Side-chain choices in a minibinder for an RNA 2',3'-cyclic phosphodiesterase

The target is an RNA 2',3'-cyclic phosphodiesterase from Nitrospirota. Its site is a surface of beta strands and neighbouring loops, where aromatic side chains lie among many arginines and lysines. The binder has 63 residues arranged in three helices.

Target sequence: MYLRCFIAVDIPVQIKSDIGDLIAVFKKYNADVKWAVHENLHLTLKFLGKTSEDLLPKIAELLSKVVLSYKPFCIKIYGVGVFPNRKYPRVIWVGIEDSGLLKKLQEDVENAMTSMGFKKEEREFRPHLTLGRVRSQKEMANIIHELDALQARDFGSADINSIKLMQSELRPTGAQYSCLQEIPLGRGKNER

Starting binder sequence: SEEEKEEKLQKASDEIFKALDKYYEENGDEDVEYIIDAYLAGGVDTAEELYEALKKVYDELNQ

The predicted pose of the binder on its target:
Amino acid sequence: MYLRCFIAVDIPVQIKSDIGDLIAVFKKYNADVKWAVHENLHLTLKFLGKTSEDLLPKIAELLSKVVLSYKPFCIKIYGVGVFPNRKYPRVIWVGIEDSGLLKKLQEDVENAMTSMGFKKEEREFRPHLTLGRVRSQKEMANIIHELDALQARDFGSADINSIKLMQSELRPTGAQYSCLQEIPLGRGKNER
Amino acid sequence: SEEEKEEKLQKASDEIFKALDKYYEENGDEDVEYIIDAYLAGGVDTAEELYEALKKVYDELNQ
């Protein structure tokens, strides 16, 4: 049996709720945007895609080895922006400030999954939370105007204590996510 | 005109984005969001560059 899998870190519920409030404000402008379901917000480290269920124990084992050298750490969830730019907005996002530990963790997860035969992601890891996908430029001016005040919006900090092996199931109401295994960060190798 | 060319490129970009959105709906939350964002985060300044970035995403997903 095959599952649709990815590896992610959680976003605190209060931060997801605050982002949900922002999305509700944006919805009032009636722009042609497919908005995220804020309860589903997470930070993906690696998409695995179609994954044999028989591989899940080995995936979890490798991920456990990866995270042993990581103590819990913090990221900041900060700022609202668009890709590619305000003239041609297509993706509305919330930013993540990382000390470098999240990037290093992603690289280690990437390498571990590549060693199992999963496709290597060659593009730069640019952590962010997608709020919406712009289908057309209809009525976007008000949202773009709001970005001036929101580019420095502070949503708080997220403590990263674990990574999760996740399953995605497609439903009529959108993707449904479930945690297959939570894998806690370690304390580094204990020589004492 | 340049204005007319830009409008045609924006319409073409809208159509590719709709096709990507349909791919997302049919296949779930796989790589689509990350791939789109990666191509759009770097060096897109013109309507033509936007169209070409989206076209590359579409082509990658159909490999």
């Amino acid at each position: 049996m095959y599952l649709r899998c990815f590896i992610a870190v959680d976003i605190p519920v209060q931060i997801k709720s605050d982002i949900g409030d922002l999305i509700a404000v944006f919805k009032k402008y009636n722009a042609d945007v497919k908005w995220a379901v804020h309860e589903n917000l997470h930070l993906t480290l690696k998409f695995l895609g179609k994954t044999s269920e028989d591989l899940l124990p080995k995936i979890a084992e490798l991920l456990s080895k990866v995270v042993l050298s990581y103590k819990p750490f913090c990221i900041k969830i900060y700022g609202v922006g668009v890709f590619p730019n305000r003239k041609y907005p297509r993706v509305i996002w919330v930013g993540i400030e990382d000390s470098g530990l999240l990037k290093k963790l992603q690289e280690d997860v990437e390498n571990a999954m590549t060693s199992m035969g999963f496709k290597k992601e060659e593009r730069e890891f640019r952590p962010h939370l997608t709020l919406g996908r712009v289908r057309s430029q209809k009525e976007m001016a008000n949202i773009i105007h709001e970005l001036d005040a929101l580019q420095a919006r502070d949503f708080g900090s997220a403590d990263i204590n674990s990574i999760k092996l996740m399953q995605s199931e497609l439903r009529p109401t959108g993707a449904q996510y479930s945690c297959l295994q939570e894998i806690p960060l370690g304390r580094g190798k204990n020589e004492r | 005109s340049e204005e007319e060319k830009e409008e045609k490129l924006q319409k073409a970009s809208d159509e590719i984005f709709k096709a990507l959105d349909k791919y997302y709906e049919e296949n779930g939350d796989e790589d689509v969001e990350y791939i789109i964002d990666a191509y759009l985060a770097g060096g897109v300044d013109t309507a033509e560059e936007l169209y070409e970035a989206l076209k590359k995403v579409y082509d990658e997903l159909n490999q």

All structures and binding changes here are computed from predicted interfaces, and none is measured. Each variant is built on, and compared with, the best design so far, called the parent sequence. Replacements always refer to the binder.

We begin with E6F and V44I. Glu6, in the first helix, hydrogen-bonds to target Tyr88, while the loop residue Val44 rests on target Pro84 and makes a backbone hydrogen bond to Asn85. When introduced into this binder, the pair is predicted to impair binding severely. No reliable complex emerges. Phenylalanine cannot supply the glutamate's hydrogen bond, and isoleucine may crowd the loop, but their effects cannot be separated.

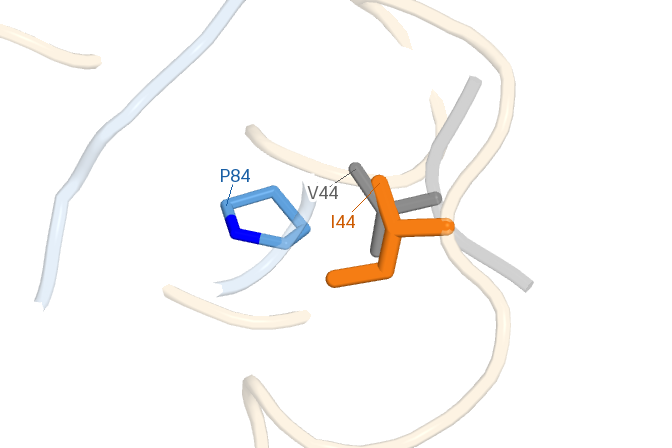
V44I beside target Pro84, with the old side chain in gray, the new one in orange and the target in blue. These views use one predicted model apiece and draw its polar contacts as dashes; the text follows the consensus of the predictions, so the two can differ.

Next come D29E and A47P. Asp29, in a loop, hydrogen-bonds to target Tyr177; Ala47, in the third helix, contacts target Tyr88 and hydrogen-bonds to it through the backbone. Relative to the parent sequence, predicted binding deteriorates sharply, and the binder's placement becomes uncertain. Proline lacks a backbone NH and could disrupt the bond to Tyr88, though the longer acid may also contribute.

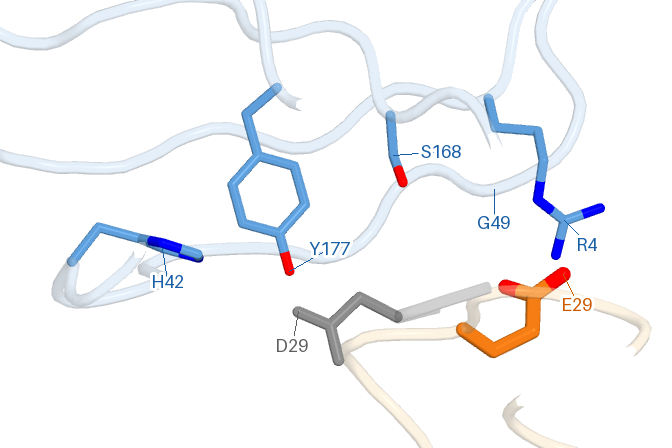
D29E overlaid on the earlier pose, near target Arg4, Ser168 and Tyr177.

F17M is paired with Y39G. Phe17, in the first helix, lies against target Arg90, Arg133 and Val134, while Tyr39, in the second, only grazes target Arg123. By the model's reckoning, this variant is a much stronger binder, and it becomes the parent sequence. Met17 keeps both arginine contacts and trades Val134 for Arg135; Gly39 makes no lasting contact. Binder Gln10 gains a hydrogen bond to target Arg90, and binder Lys18 now meets target Arg135. Flexible methionine may fit among the arginines better than a rigid ring, or removing the tyrosine may let the helix settle. Neither replacement can be credited alone.

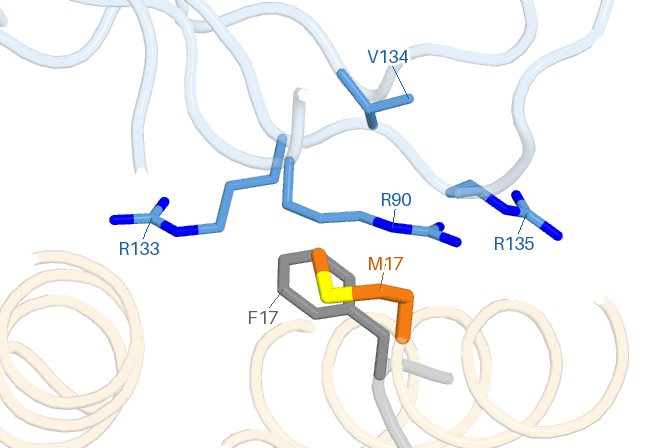
F17M among target Arg90, Arg133, Val134 and Arg135.

Y34D replaces a second-helix tyrosine that leans on target Glu121. The replacement leaves the modelled complex about as stable as before and is not kept. Asp34 only brushes target Thr44, binder Asp37 gains contact with target Phe83, and Met17 loses target Arg135. The ring appears dispensable.

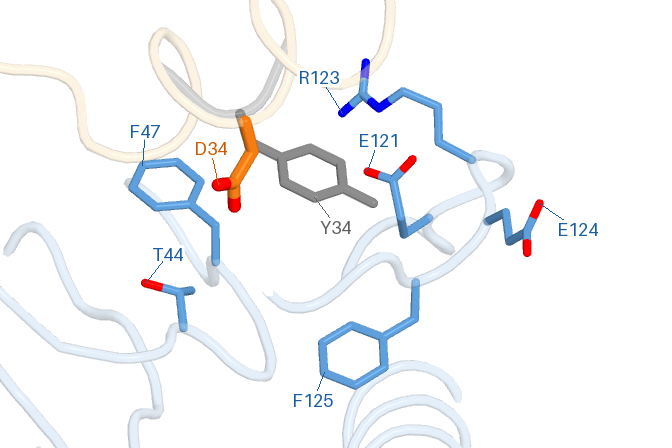
Y34D near target Thr44, Phe47 and Glu121.

E60Y changes a third-helix glutamate that forms a salt bridge with target Arg123. In the prediction, the change seems to do almost nothing, and the parent sequence stays. Tyr60 hydrogen-bonds to target Lys119 instead, which may offset the lost ion pair.

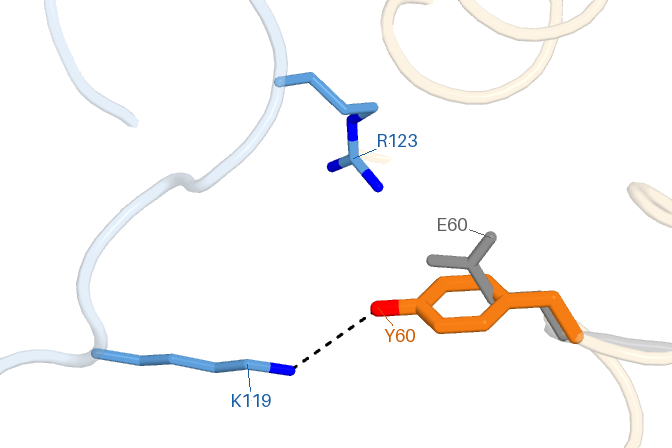
E60Y with target Lys119 and Arg123.

D21F and D37Q alter two acids. Asp21, in the first helix, touches target Lys34 and pairs with Arg135. Asp37, in the second, contacts target Val91 and His128, hydrogen-bonds to His128 and Thr130, and pairs with Arg133. Together, the replacements greatly impair predicted binding. Phe21 lies along target residues Arg133 to Arg135, and Gln37 preserves the hydrogen bonds, but both salt bridges disappear. Lost charge complementarity is a likely cause, although we cannot say which position matters more.

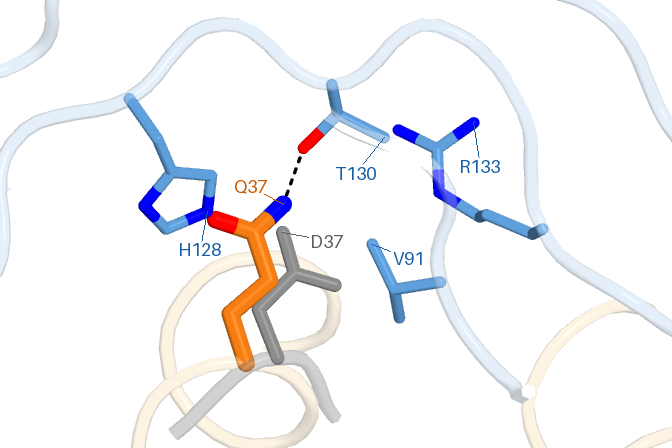
D37Q with target Val91, His128, Thr130 and Arg133.

Consider A41L with L50F. Ala41, in the second helix, fits against target Phe83 and Arg126, with a backbone hydrogen bond to the latter. Leu50, in the third, covers target Pro84 and Tyr88. Computed binding deteriorates greatly. The binder shifts, Leu41 has no stable contact, and Phe50 touches Pro84 and Arg90 but leaves Tyr88. The added bulk at one or both positions probably prevents a close approach.

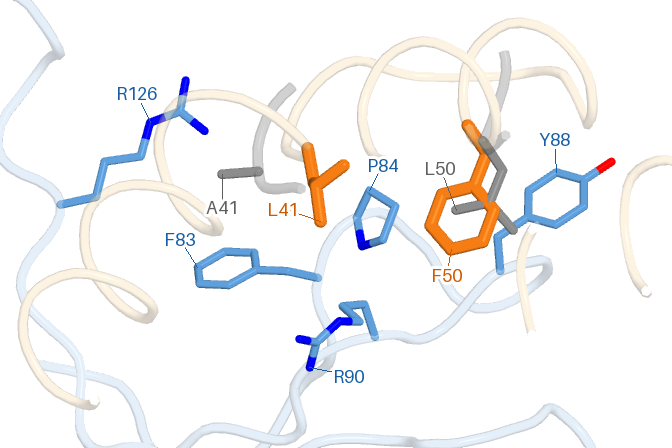
A41L and L50F near target Phe83, Pro84, Tyr88, Arg90 and Arg126.

G28L comes with D31V. The loop residue Gly28 skims target Ser168, Leu170 and Ala175, and Asp31, early in the second helix, rests against target Phe47. The model rates this variant a far weaker binder and cannot place it with confidence. Aspartate suits the start of a helix better than branched valine, so local structure may suffer, but the contacts do not settle the cause.

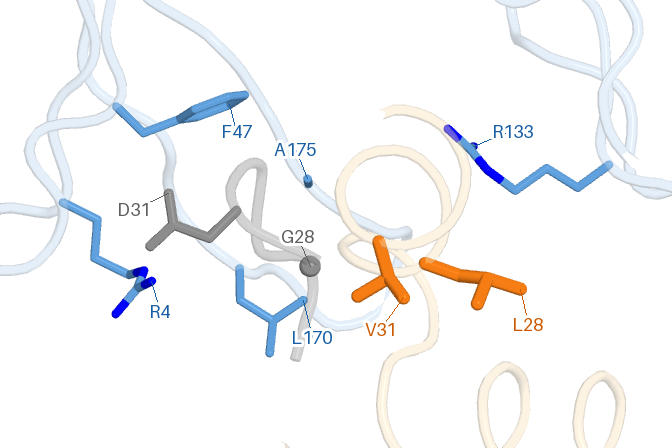
G28L and D31V overlaid on the earlier pose, near target Phe47, Leu170 and Ala175.

D37W and D45V change the aspartate engaging target Val91, His128, Thr130 and Arg133, and a loop aspartate lightly touching target Lys87 and Tyr88. The pair strongly destabilizes the predicted complex. Trp37 reaches target Phe83 and Arg126 and still hydrogen-bonds to His128, but gives up the bonds to Thr130 and Arg133. Val45 stays marginal. The ring's new contacts seem a poor exchange for the polar network, though D45V may share the cost.

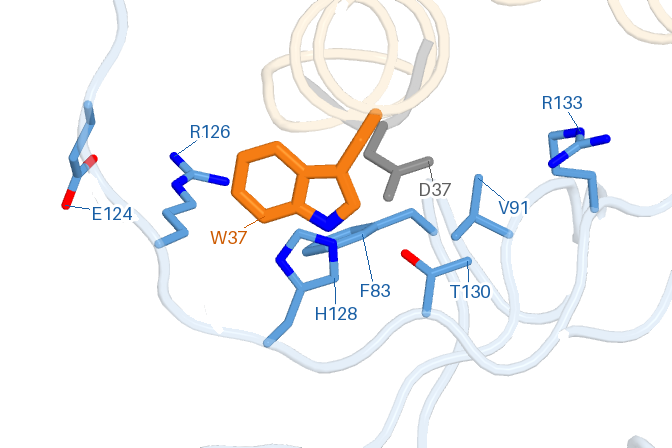
D37W among target Phe83, Arg126, His128, Thr130 and Arg133.

D37W appears again, from the same starting contacts, now with S13Q at a first-helix serine that just reaches target Arg90. This combination seems to hurt predicted binding badly. Gln13 hydrogen-bonds to Arg90 while binder Gln10 loses its own bond there. Trp37 meets target Phe83, Arg126 and His128 without a hydrogen bond or salt bridge. Every variant lacking Asp37 has now fared poorly, which suggests that its charge matters, although each carries a second replacement.

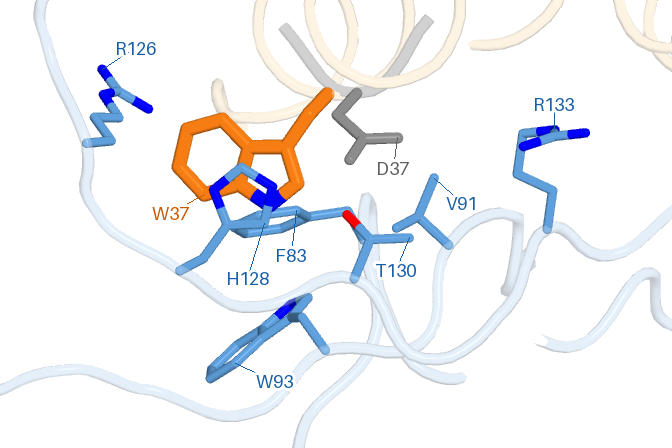
D37W near target Phe83, Val91, Trp93, His128 and Arg133.

G28E returns to the glycine bordering target Ser168, Leu170 and Ala175. Introduced alone, it has little effect on predicted binding and is not carried forward. Glu28 lies against Leu170 and Ala175. There is apparently room for a side chain, so simply losing glycine is unlikely to explain the result of G28L with D31V.

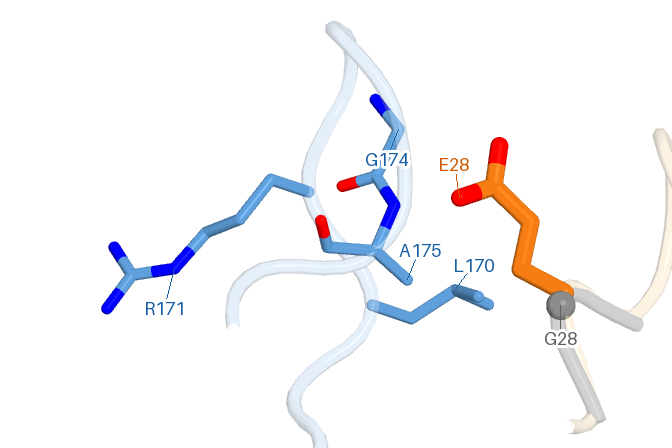
G28E beside target Leu170 and Ala175.

I36L reshapes a second-helix side chain resting on target Arg133. Relative to the parent sequence, modelled binding persists essentially unchanged, so Ile36 stays. Leu36 retains Arg133 and adds target Val91, while binder Glu30 and Glu33 lose hydrogen bonds to the target. Gains and losses may cancel.

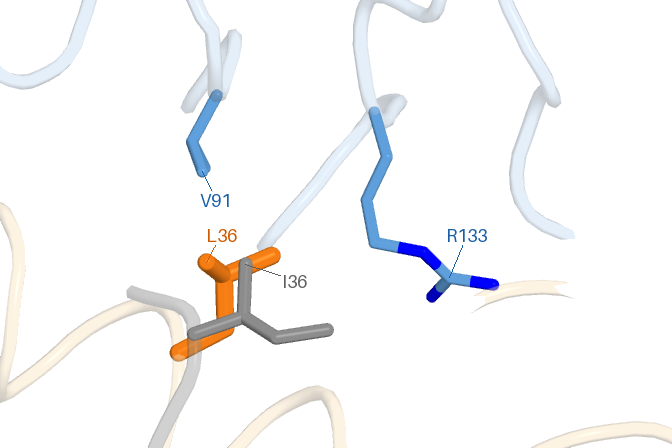
I36L with target Val91 and Arg133.

D21E lengthens the acid that touches target Lys34 and forms a salt bridge with Arg135. By the model's reckoning, the variant is a stronger binder, and it becomes the parent sequence. Glu21 keeps both interactions and also lies along Arg135. The extra methylene probably improves the fit while preserving the charge that phenylalanine removed. Elsewhere, binder Glu30 gains contact with target Tyr177 and loses its bonds to His42 and Thr44.

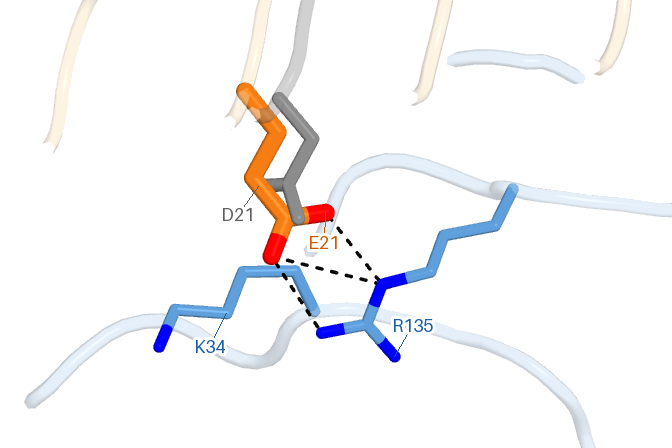
D21E with target Lys34 and Arg135.

D29W and Y34L follow. In the current parent sequence, Asp29 forms a salt bridge with target Arg4, and Tyr34 leans on target Glu121. The pair destabilizes the computed complex and is set aside. Trp29 touches Arg4 without an ion pair, and Leu34 meets target Phe47. Since position 34 tolerated aspartate earlier, the lost charge at 29 is the likelier cause, though it is not tested alone.

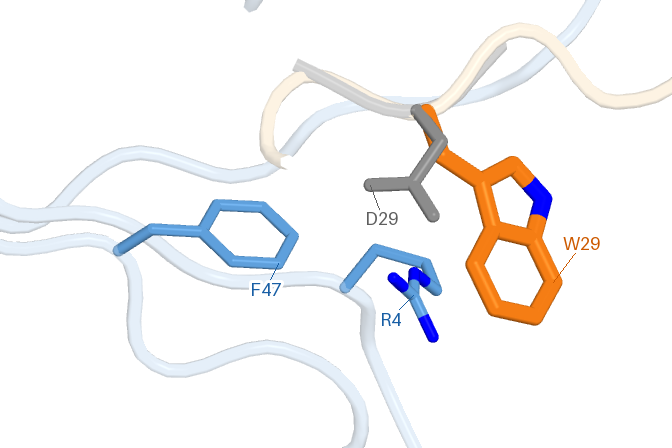
D29W near target Arg4 and Phe47.

Now take D14S with L40F. Asp14, in the first helix, pairs with target Arg90 and touches Arg135 and Ser136. Leu40, in the second, sits loosely by target Phe83, Pro84, Arg90 and Val91. The changes seem to hurt predicted binding severely, leaving no dependable structure for the complex. Serine removes a salt bridge and phenylalanine may overfill the available space; either could be responsible.

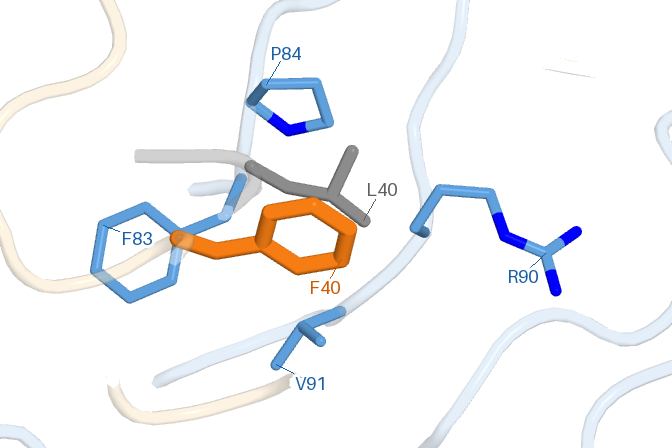
L40F near target Phe83, Pro84, Arg90 and Val91.

L50A shortens the leucine that now spans target Pro84, Tyr88 and Arg90. When introduced into this binder, it impairs predicted binding and is not retained. Ala50 reaches only Tyr88, and binder Glu6 and Gln10 lose their hydrogen bonds to Tyr88 and Arg90, respectively. Leucine appears both to fill this patch and to support the contacts around it.

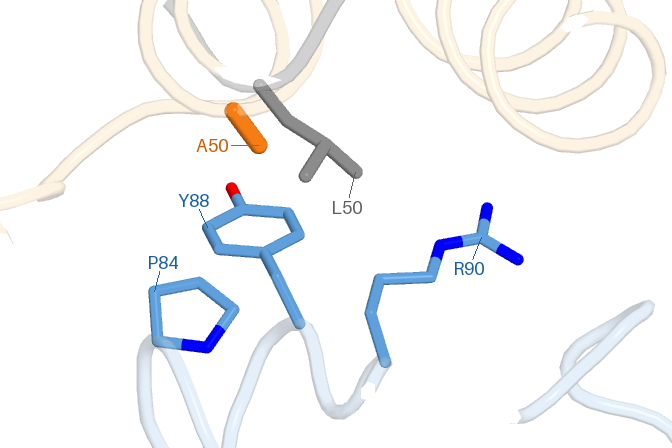
L50A with target Pro84, Tyr88 and Arg90.

Y24W and L50E alter a first-helix tyrosine in faint contact with target Ala175 and the same leucine over target Pro84, Tyr88 and Arg90. Modelled binding deteriorates sharply. Trp24 meets target Lys34, and Glu50 keeps Tyr88 and forms a salt bridge with Arg90. However, the Pro84 contact disappears, as does the bond from binder Gln10 to Arg90. A charge probably cannot substitute for leucine's nonpolar fit, though Y24W may contribute.

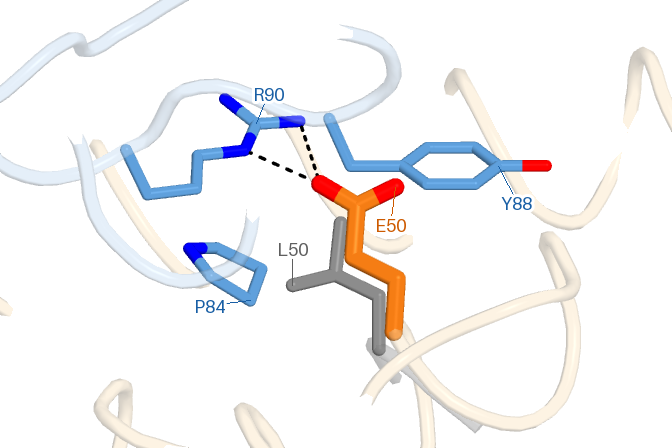
L50E with target Pro84, Tyr88 and Arg90.

The best design carries F17M, Y39G and D21E. It is predicted to bind far better than the starting design, with a confidently modelled interface.

Final binder sequence: SEEEKEEKLQKASDEIMKALEKYYEENGDEDVEYIIDAGLAGGVDTAEELYEALKKVYDELNQ

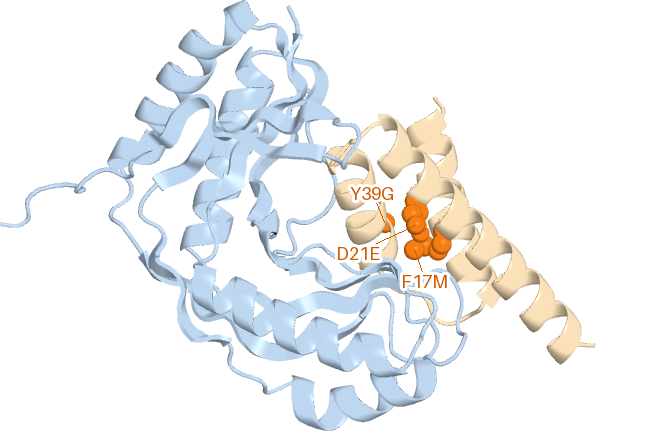
The final complex, with the target in pale blue, the binder in pale orange and side chains that differ from the start as orange spheres.

The predictions favor a binder that meets this basic surface with well-placed acids: Asp14 at target Arg90, Glu21 at Arg135, Asp29 at Arg4, and Asp37 at Arg133, His128 and Thr130. Only at position 21 does a single replacement establish a preference, for glutamate over aspartate. Charge is not needed everywhere, since position 60 accepts tyrosine.

They also favor modest nonpolar side chains, with leucine at 50 over target Pro84 and Tyr88, alanine at 41 against target Phe83 and Arg126, and methionine at 17 among the arginines, taken together with glycine at 39. Positions 28, 34 and 36 allow some variation. The changes to avoid are shrinking Leu50 and, on the less certain evidence of paired replacements, neutralizing the central acids, adding bulk at 37, 40, 41 or 50, putting a charge at 50, or placing proline at 47.